# A minibinder against a bacterial Rieske ferredoxin

The surface this binder covers is a stretch of strands and loops, with a short helical turn, on a bacterial Rieske family ferredoxin. A leucine and a methionine form a small hydrophobic patch there, surrounded by acidic side chains, an arginine and a lysine. The binder is a helical protein of 94 residues.

Target sequence: MNARLIDLCPATDWIDVCAVDDIDEEDVLRFDHAQRTYAIYRSADSAFFATDGLCSHEAIHLADGLVMDHVIECPKHNGRFDYRTGKALGAPVCVNLKTYPVRIEAGRVQLATEA

Starting binder: GYLERIDELDARMEEYLKLGAENDPELKEKYEQLQERRQKVKGEFILKNPKKIEKFYQSSARFILYSVQERFPENREEMLKILKEFAEKHGLKQ

The predicted pose of the binder on its target:
């Protein structure tokens, strides 16, 4: 009967990123933590997402790219990804980005780096 | 919308690459013409959004910094100093 209480594992370590309004709608923010770098996105309808910060094609930070709807475009080679899923959307990029859970708690954007 | 226009241009550019545009001057010229059209669509999108204008400006400076750091990691501190002085001289955010 108490298997569900055992399923309440210690919470994923949620890392504080920023206030919700530190990321504009349809925009992206760089977040560095523990020698890793991430890209945190806010969609036009205020949903939040996270991927690896570096483009999979070249080590260029995606937070310097252009958000257009659900797409993040890398600034150097126009590589595009769906930031909700990490899916690479065509050449020159062919390797998907890893994504990470994001939640909003008390007006704060929080990231789980152990997906 | 803008995303659909970019999708169409990228699909056409990919077709030229499949046809060997990297090695055929005529195909390469057509590919480059599509790239120019793509940049105009992207610019139009950016120019209609004041916050994207500011971000594009700031990200261009950061892109230069990252490129220099990648190629010349031993010079990182000097390059950061130069970029900070540039940003201050032109009233740019760091």
């Amino acid at each position: 009967m108490n298997a569900r209480l055992i399923d309440l594992c210690p919470a994923t370590d949620w890392i504080d990123v920023c206030a919700v309004d530190d990321i504009d709608e349809e925009d992206v923010l760089r977040f560095d933590h523990a020698q890793r770098t991430y890209a945190i996105y806010r969609s036009a309808d205020s949903a939040f997402f996270a991927t690896d910060g570096l483009c999979s094609h070249e080590a260029i930070h995606l937070a310097d790219g252009l958000v257009m709807d659900h797409v993040i475009e890398c600034p150097k080679h126009n590589g595009r990804f769906d930031y909700r899923t990490g899916k690479a959307l065509g050449a020159p990029v062919c390797v998907n980005l890893k994504t990470y859970p994001v939640r909003i708690e008390a007006g704060r954007v929080q990231l789980a780096t152990e997906a | 919308g803008y995303l659909e226009r970019i999708d169409e241009l990228d699909a056409r550019m990919e077709e030229y690459l499949k046809l060997g545009a990297e090695n055929d001057p005529e195909l390469k010229e057509k590919y480059e013409q599509l790239q120019e059209r793509r940049q105009k669509v992207k610019g139009e999108f950016i120019l209609k959004n004041p916050k994207k204008i500011e971000k594009f400006y700031q990200s261009s400076a950061r892109f230069i910094l990252y490129s220099v750091q990648e190629r010349f990691p031993e010079n990182r501190e000097e390059m950061l100093k130069i970029l900070k002085e540039f940003a201050e001289k032109h009233g740019l955010k760091q």

All the structures and outcomes here come from computation, and none has been measured. Each mutant is compared with the parent sequence, meaning the best design up to that point.

## Helix 1 and the start of helix 4

With L3V, the predicted change in binding is essentially nil. Binder L3, in helix 1, lies against target M68, D69 and V71, while the shorter valine keeps only M68. The extra reach of leucine seems to count for little, and the parent sequence stays as it is.

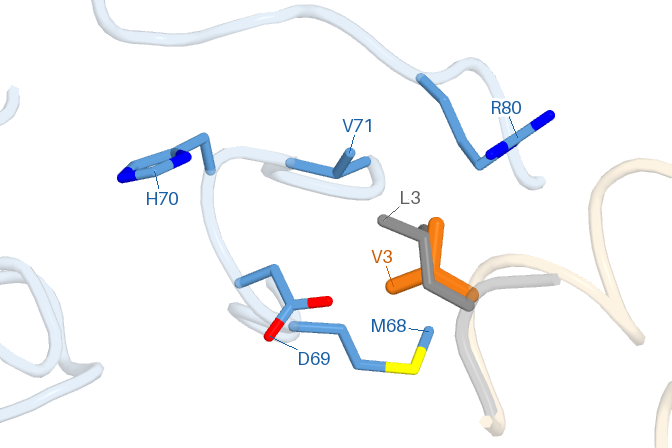
L3V, with the old side chain in gray, the new one in orange, and target residues including M68, D69 and V71 in blue. Each close-up shows one of several predicted models, with close polar atoms joined by dashes; the text goes by what most predictions agree on, which may be fewer bonds.

The F63Y mutant probably binds more strongly, according to the prediction. Binder F63, in helix 4, rests on target K76, whereas tyrosine only grazes it, and binder R71 comes near that same positively charged lysine. These contacts do not explain the gain. F63Y is carried forward.

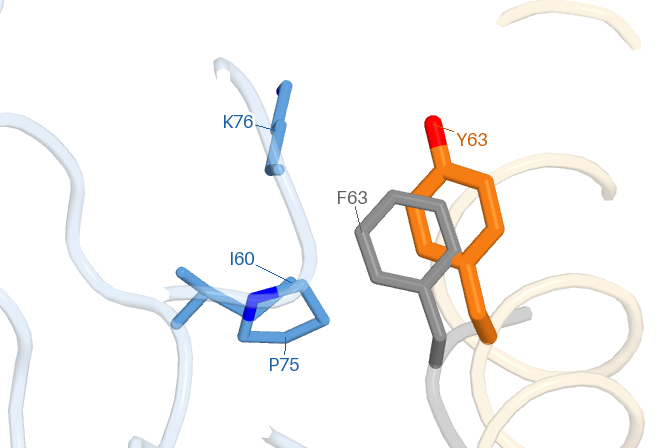
F63Y beside target I60, P75 and K76.

On evaluation, I6Q hurts predicted binding badly. Binder I6, in helix 1, sits against target M68 and R80, and with glutamine the binder cannot be placed reliably. A polar amide is presumably a poor partner for methionine and the aliphatic stem of arginine.

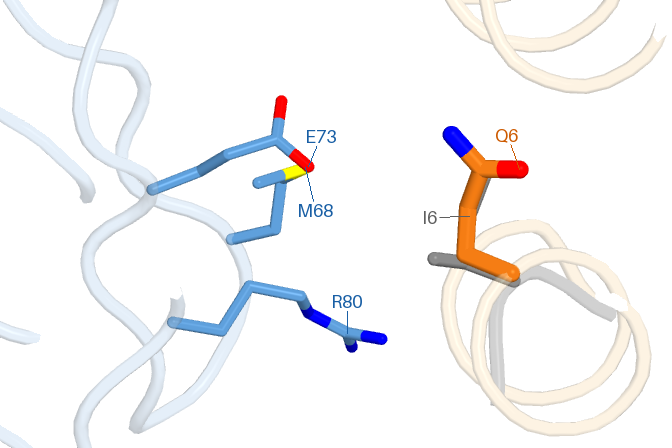
I6Q with target M68, E73 and R80.

Mutant I6W behaves in the model as a severely compromised binder. The isoleucine's packing against target M68 and R80 again gives way to an uncertain pose. Since tryptophan is largely nonpolar, the site probably selects for size and shape as well as hydrophobicity, and I6 stays.

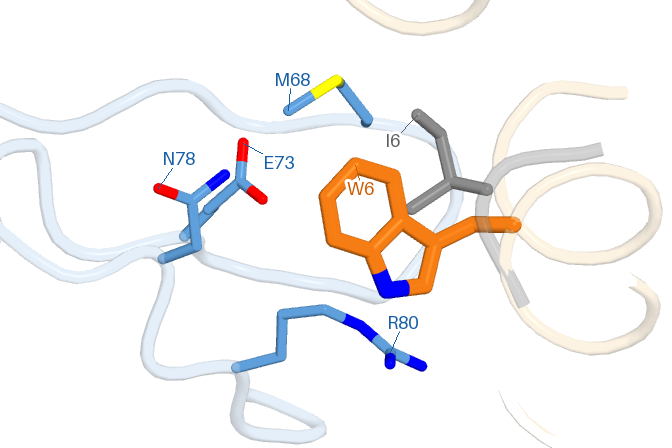
I6W with target M68, E73, N78 and R80.

Given D10V, computed binding drops sharply. Binder D10, one turn further along helix 1, forms a salt bridge with target R80, and the valine mutant finds no dependable pose. Losing that charge pair is the likely cause, although valine is also a mediocre helix former.

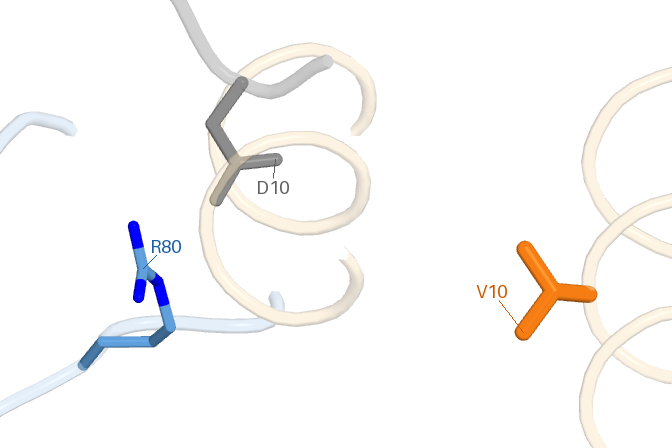
D10V laid onto the parent's pose, beside target R80.

## The loops and helices 2 and 3

Within the binder, the S60E substitution increases predicted affinity. Neither side chain at this loop position holds a steady contact with the target, so the effect looks indirect. Binder F56 settles onto target G65 and L66, while binder I46 leaves L66, and the hydrogen bonds from binder K55 and S59 to the target backbone at V28 and D64, respectively, disappear. The new aromatic packing may outweigh those losses. S60E joins F63Y in the parent sequence.

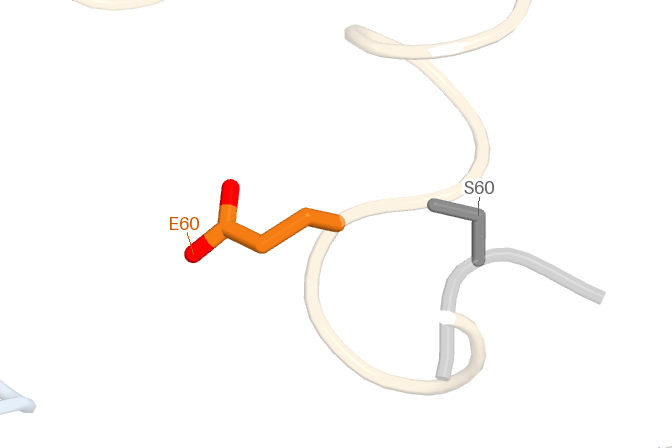
S60E, with the old binder laid onto the new pose and no target residue near enough to draw.

For K42R, the predicted change in binding is a large decrease. In helix 2, lysine and arginine both lie on target L66 and pair with target E73. Elsewhere some contacts appear, including a salt bridge from binder R62 to target D64, while binder Y2, R38 and F56 lose their packing against target M68, N78 and G65, respectively. The bulkier guanidinium may disturb the fit, but the contacts hardly account for so large a loss.

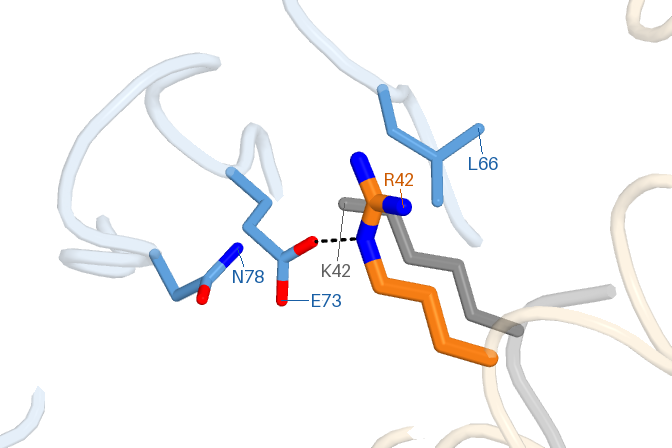
K42R with target L66, E73 and N78.

The double mutant L3V and K42R is expected to bind much less strongly. Valine keeps target M68 and D69 but gives up V71, and arginine retains the bridge to target E73. Binder Y2 again leaves target M68, and binder F56 leaves target G65 and L66, despite gains elsewhere. The single mutants point to K42R as the likely cause.

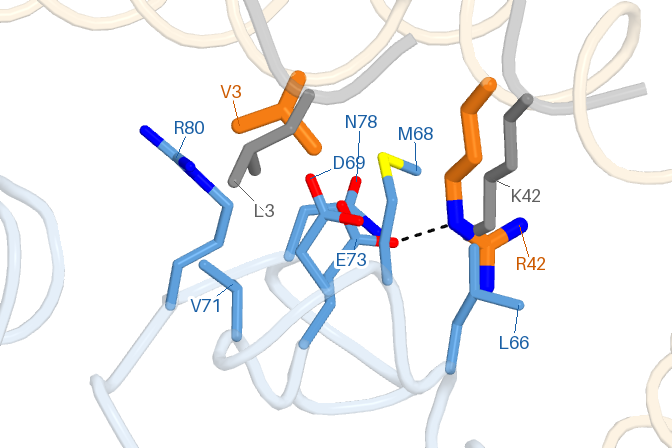
L3V and K42R with target residues including L66, M68, D69 and E73.

When G20A is evaluated, it does great harm to modelled binding. Binder G20 lies in a loop with no lasting target contact, yet alanine leaves the complex without a reliable pose. Glycine may permit a backbone conformation that positions the first two helices, though the contacts cannot tell us.

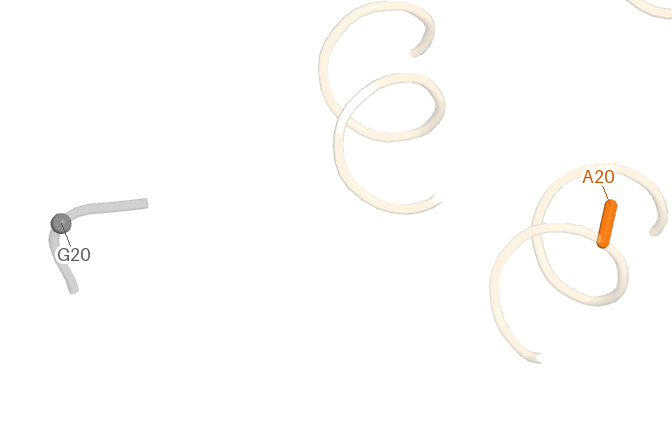
G20A laid onto the parent's pose, with no target residue near enough to draw.

Mutant F45R behaves as a far poorer binder in the prediction. Binder F45, in helix 2, covers target E26, L66 and M68. Arginine instead forms salt bridges with target E26 and D69, the pose shifts, and binder I6 loses target M68. Charge pairs at the rim apparently cannot replace a ring over the hydrophobic patch.

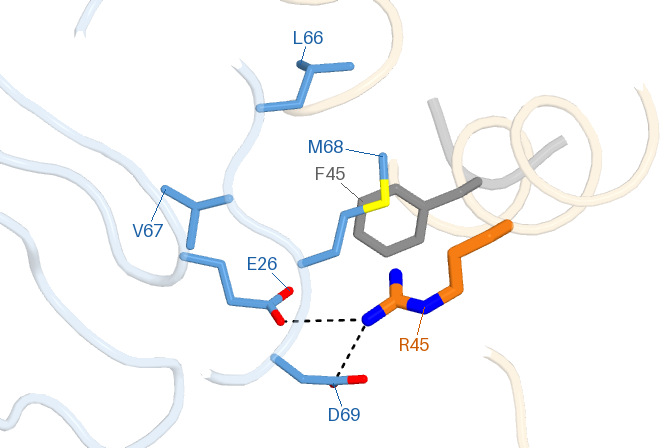
F45R with target E26, L66, V67, M68 and D69.

Given E15F, F56V and A87Q together, predicted binding drops. Binder positions 15 and 87, in helices 1 and 5, have no steady target contact before or after. In helix 3, F56 lies across target G65 and L66, whereas valine scarcely reaches L66, which binder K52 now touches. Losing the ring is the plausible cause, but it is not tested alone. The parent sequence still carries only F63Y and S60E.

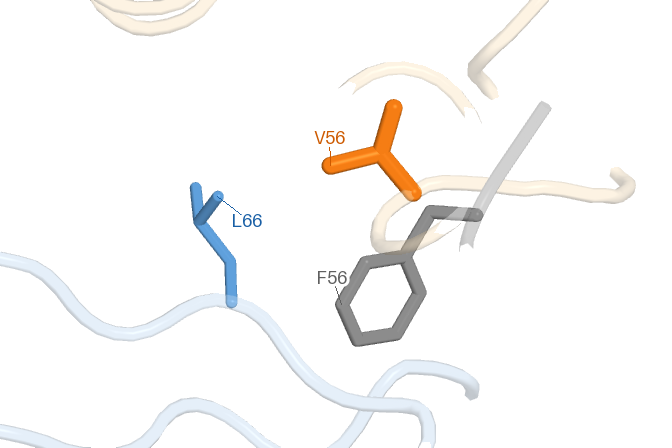
F56V near target L66, with the old binder laid onto the new pose.

## The acidic rim

Within the binder, L3T and Q69F together increase computed affinity. Threonine trades leucine's packing against target M68 and V71 for a hydrogen bond to target D69, which it still touches, and a hydroxyl suits that carboxylate. Binder position 69, in helix 4, makes no steady contact in either form. Binder I46 and K52 also regain target L66, and binder K55 recovers its bond to the backbone of target V28. The credit cannot be divided, and both substitutions are kept.

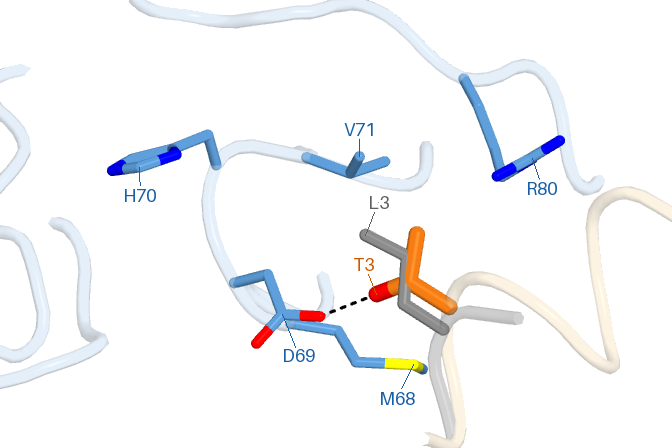
L3T with target residues including M68, D69 and V71.

For K51Y with S59N, the expected change in binding is a steep decrease. Binder K51, in helix 3, only brushes target D24, and tyrosine brushes target D24, E25 and E26. Binder position 59 stays marginally in touch with target D64, while binder A61 loses its packing there. Removing a positive charge beside an acidic stretch could matter, as could disturbing the loop, but such faint contacts do not settle it.

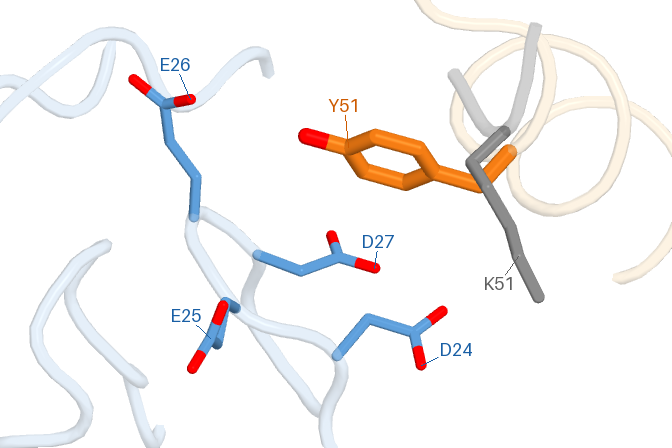
K51Y beside target D24, E25, E26 and D27.

The mutant combining T3V, K55H and F69L is predicted to bind more strongly. In helix 3, K55 forms a salt bridge with target D27 and bonds to the target backbone at V28 and A63. Histidine instead hydrogen bonds to D27 and to the backbone at A63 and G65. Binder S59 and E60 now lie against target D64, and E60 adds a backbone hydrogen bond to it, so the shorter histidine may let the loop approach more closely. Valine at binder position 3 loses the hydrogen bond to target D69 but recovers target M68, and binder L69 has no steady contact. No substitution is isolated here, and all three are carried forward.

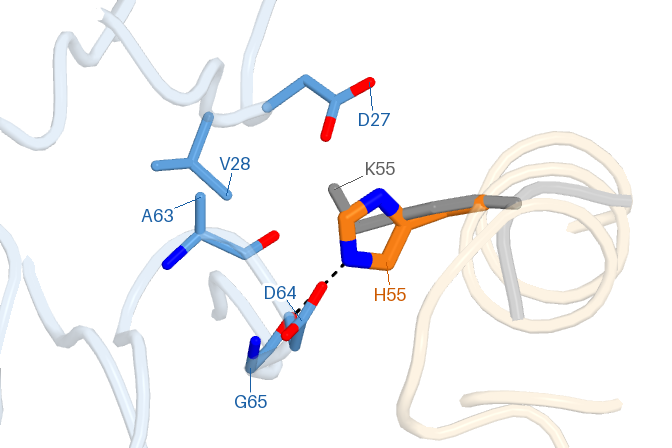
K55H with target D27, V28, A63, D64 and G65.

## The strands under helices 1 and 2

On evaluation, R38M hurts predicted binding. Binder R38, in helix 2, pairs with target E73 and leans on target N78, while methionine holds no steady contact. The backbone bond from binder E60 to target D64 also goes. The arginine's contacts appear to be worth more than any repulsion from nearby target R80.

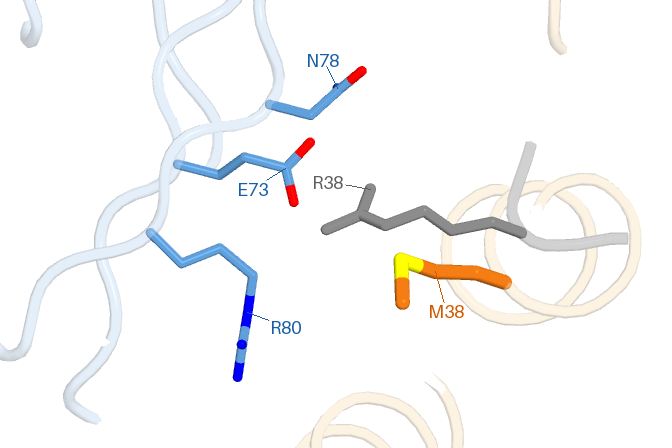
R38M with target E73, N78 and R80.

The mutant with D7T and F45M behaves as a weaker binder in the model. In helix 1, the salt bridge from D7 to target R80 becomes a threonine hydrogen bond, and binder I6 slips off R80. Methionine at binder position 45 still covers target L66 and M68. The lost charge, the lost ring or both could be responsible, and neither substitution is kept.

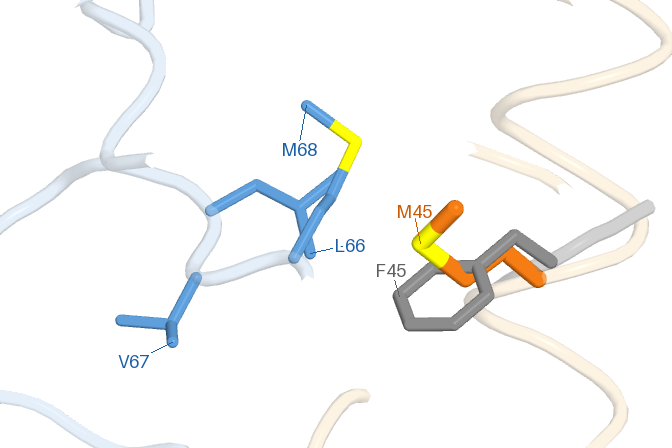
F45M with target L66, V67 and M68.

## The whole interface

The best design carries L3V, K55H, S60E, F63Y and Q69L relative to the start, and is predicted to bind far better, with a confidently modelled interface. Binder Y63 here hydrogen bonds to the backbone of target P75, and binder K51 forms a salt bridge with target D24.

Final binder: GYVERIDELDARMEEYLKLGAENDPELKEKYEQLQERRQKVKGEFILKNPKKIEHFYQSEARYILYSVLERFPENREEMLKILKEFAEKHGLKQ

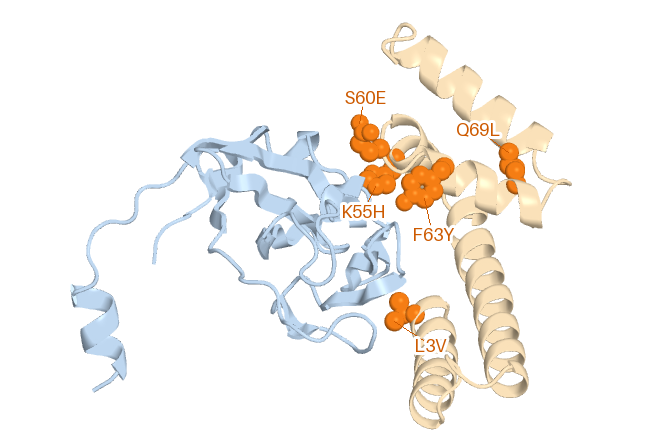
The final complex, with the target in pale blue, the binder in pale orange and side chains that differ from the start as orange spheres.

The predictions favor a binder that covers target L66 and M68 with nonpolar side chains: phenylalanine at binder position 45 and probably 56, supported by I46. Around target R80 they favor a compact hydrophobic residue at binder position 6 and carboxylates at 10 and probably 7. Target E73 is best served by arginine at binder position 38 and lysine at 42.

At the rim, the favored binder has K51 facing target D24, H55 bonding to target D27 and nearby backbone, its own E60 loop against target D64, and tyrosine at position 63. Binder position 3 is forgiving, with leucine, threonine and valine all appearing in parent sequences.

The predictions argue against glutamine or tryptophan at binder position 6, arginine at 42 or 45, and removing the charged partners of target E73 and R80. They also favor leaving binder G20 alone, even though it makes no steady contact with the target.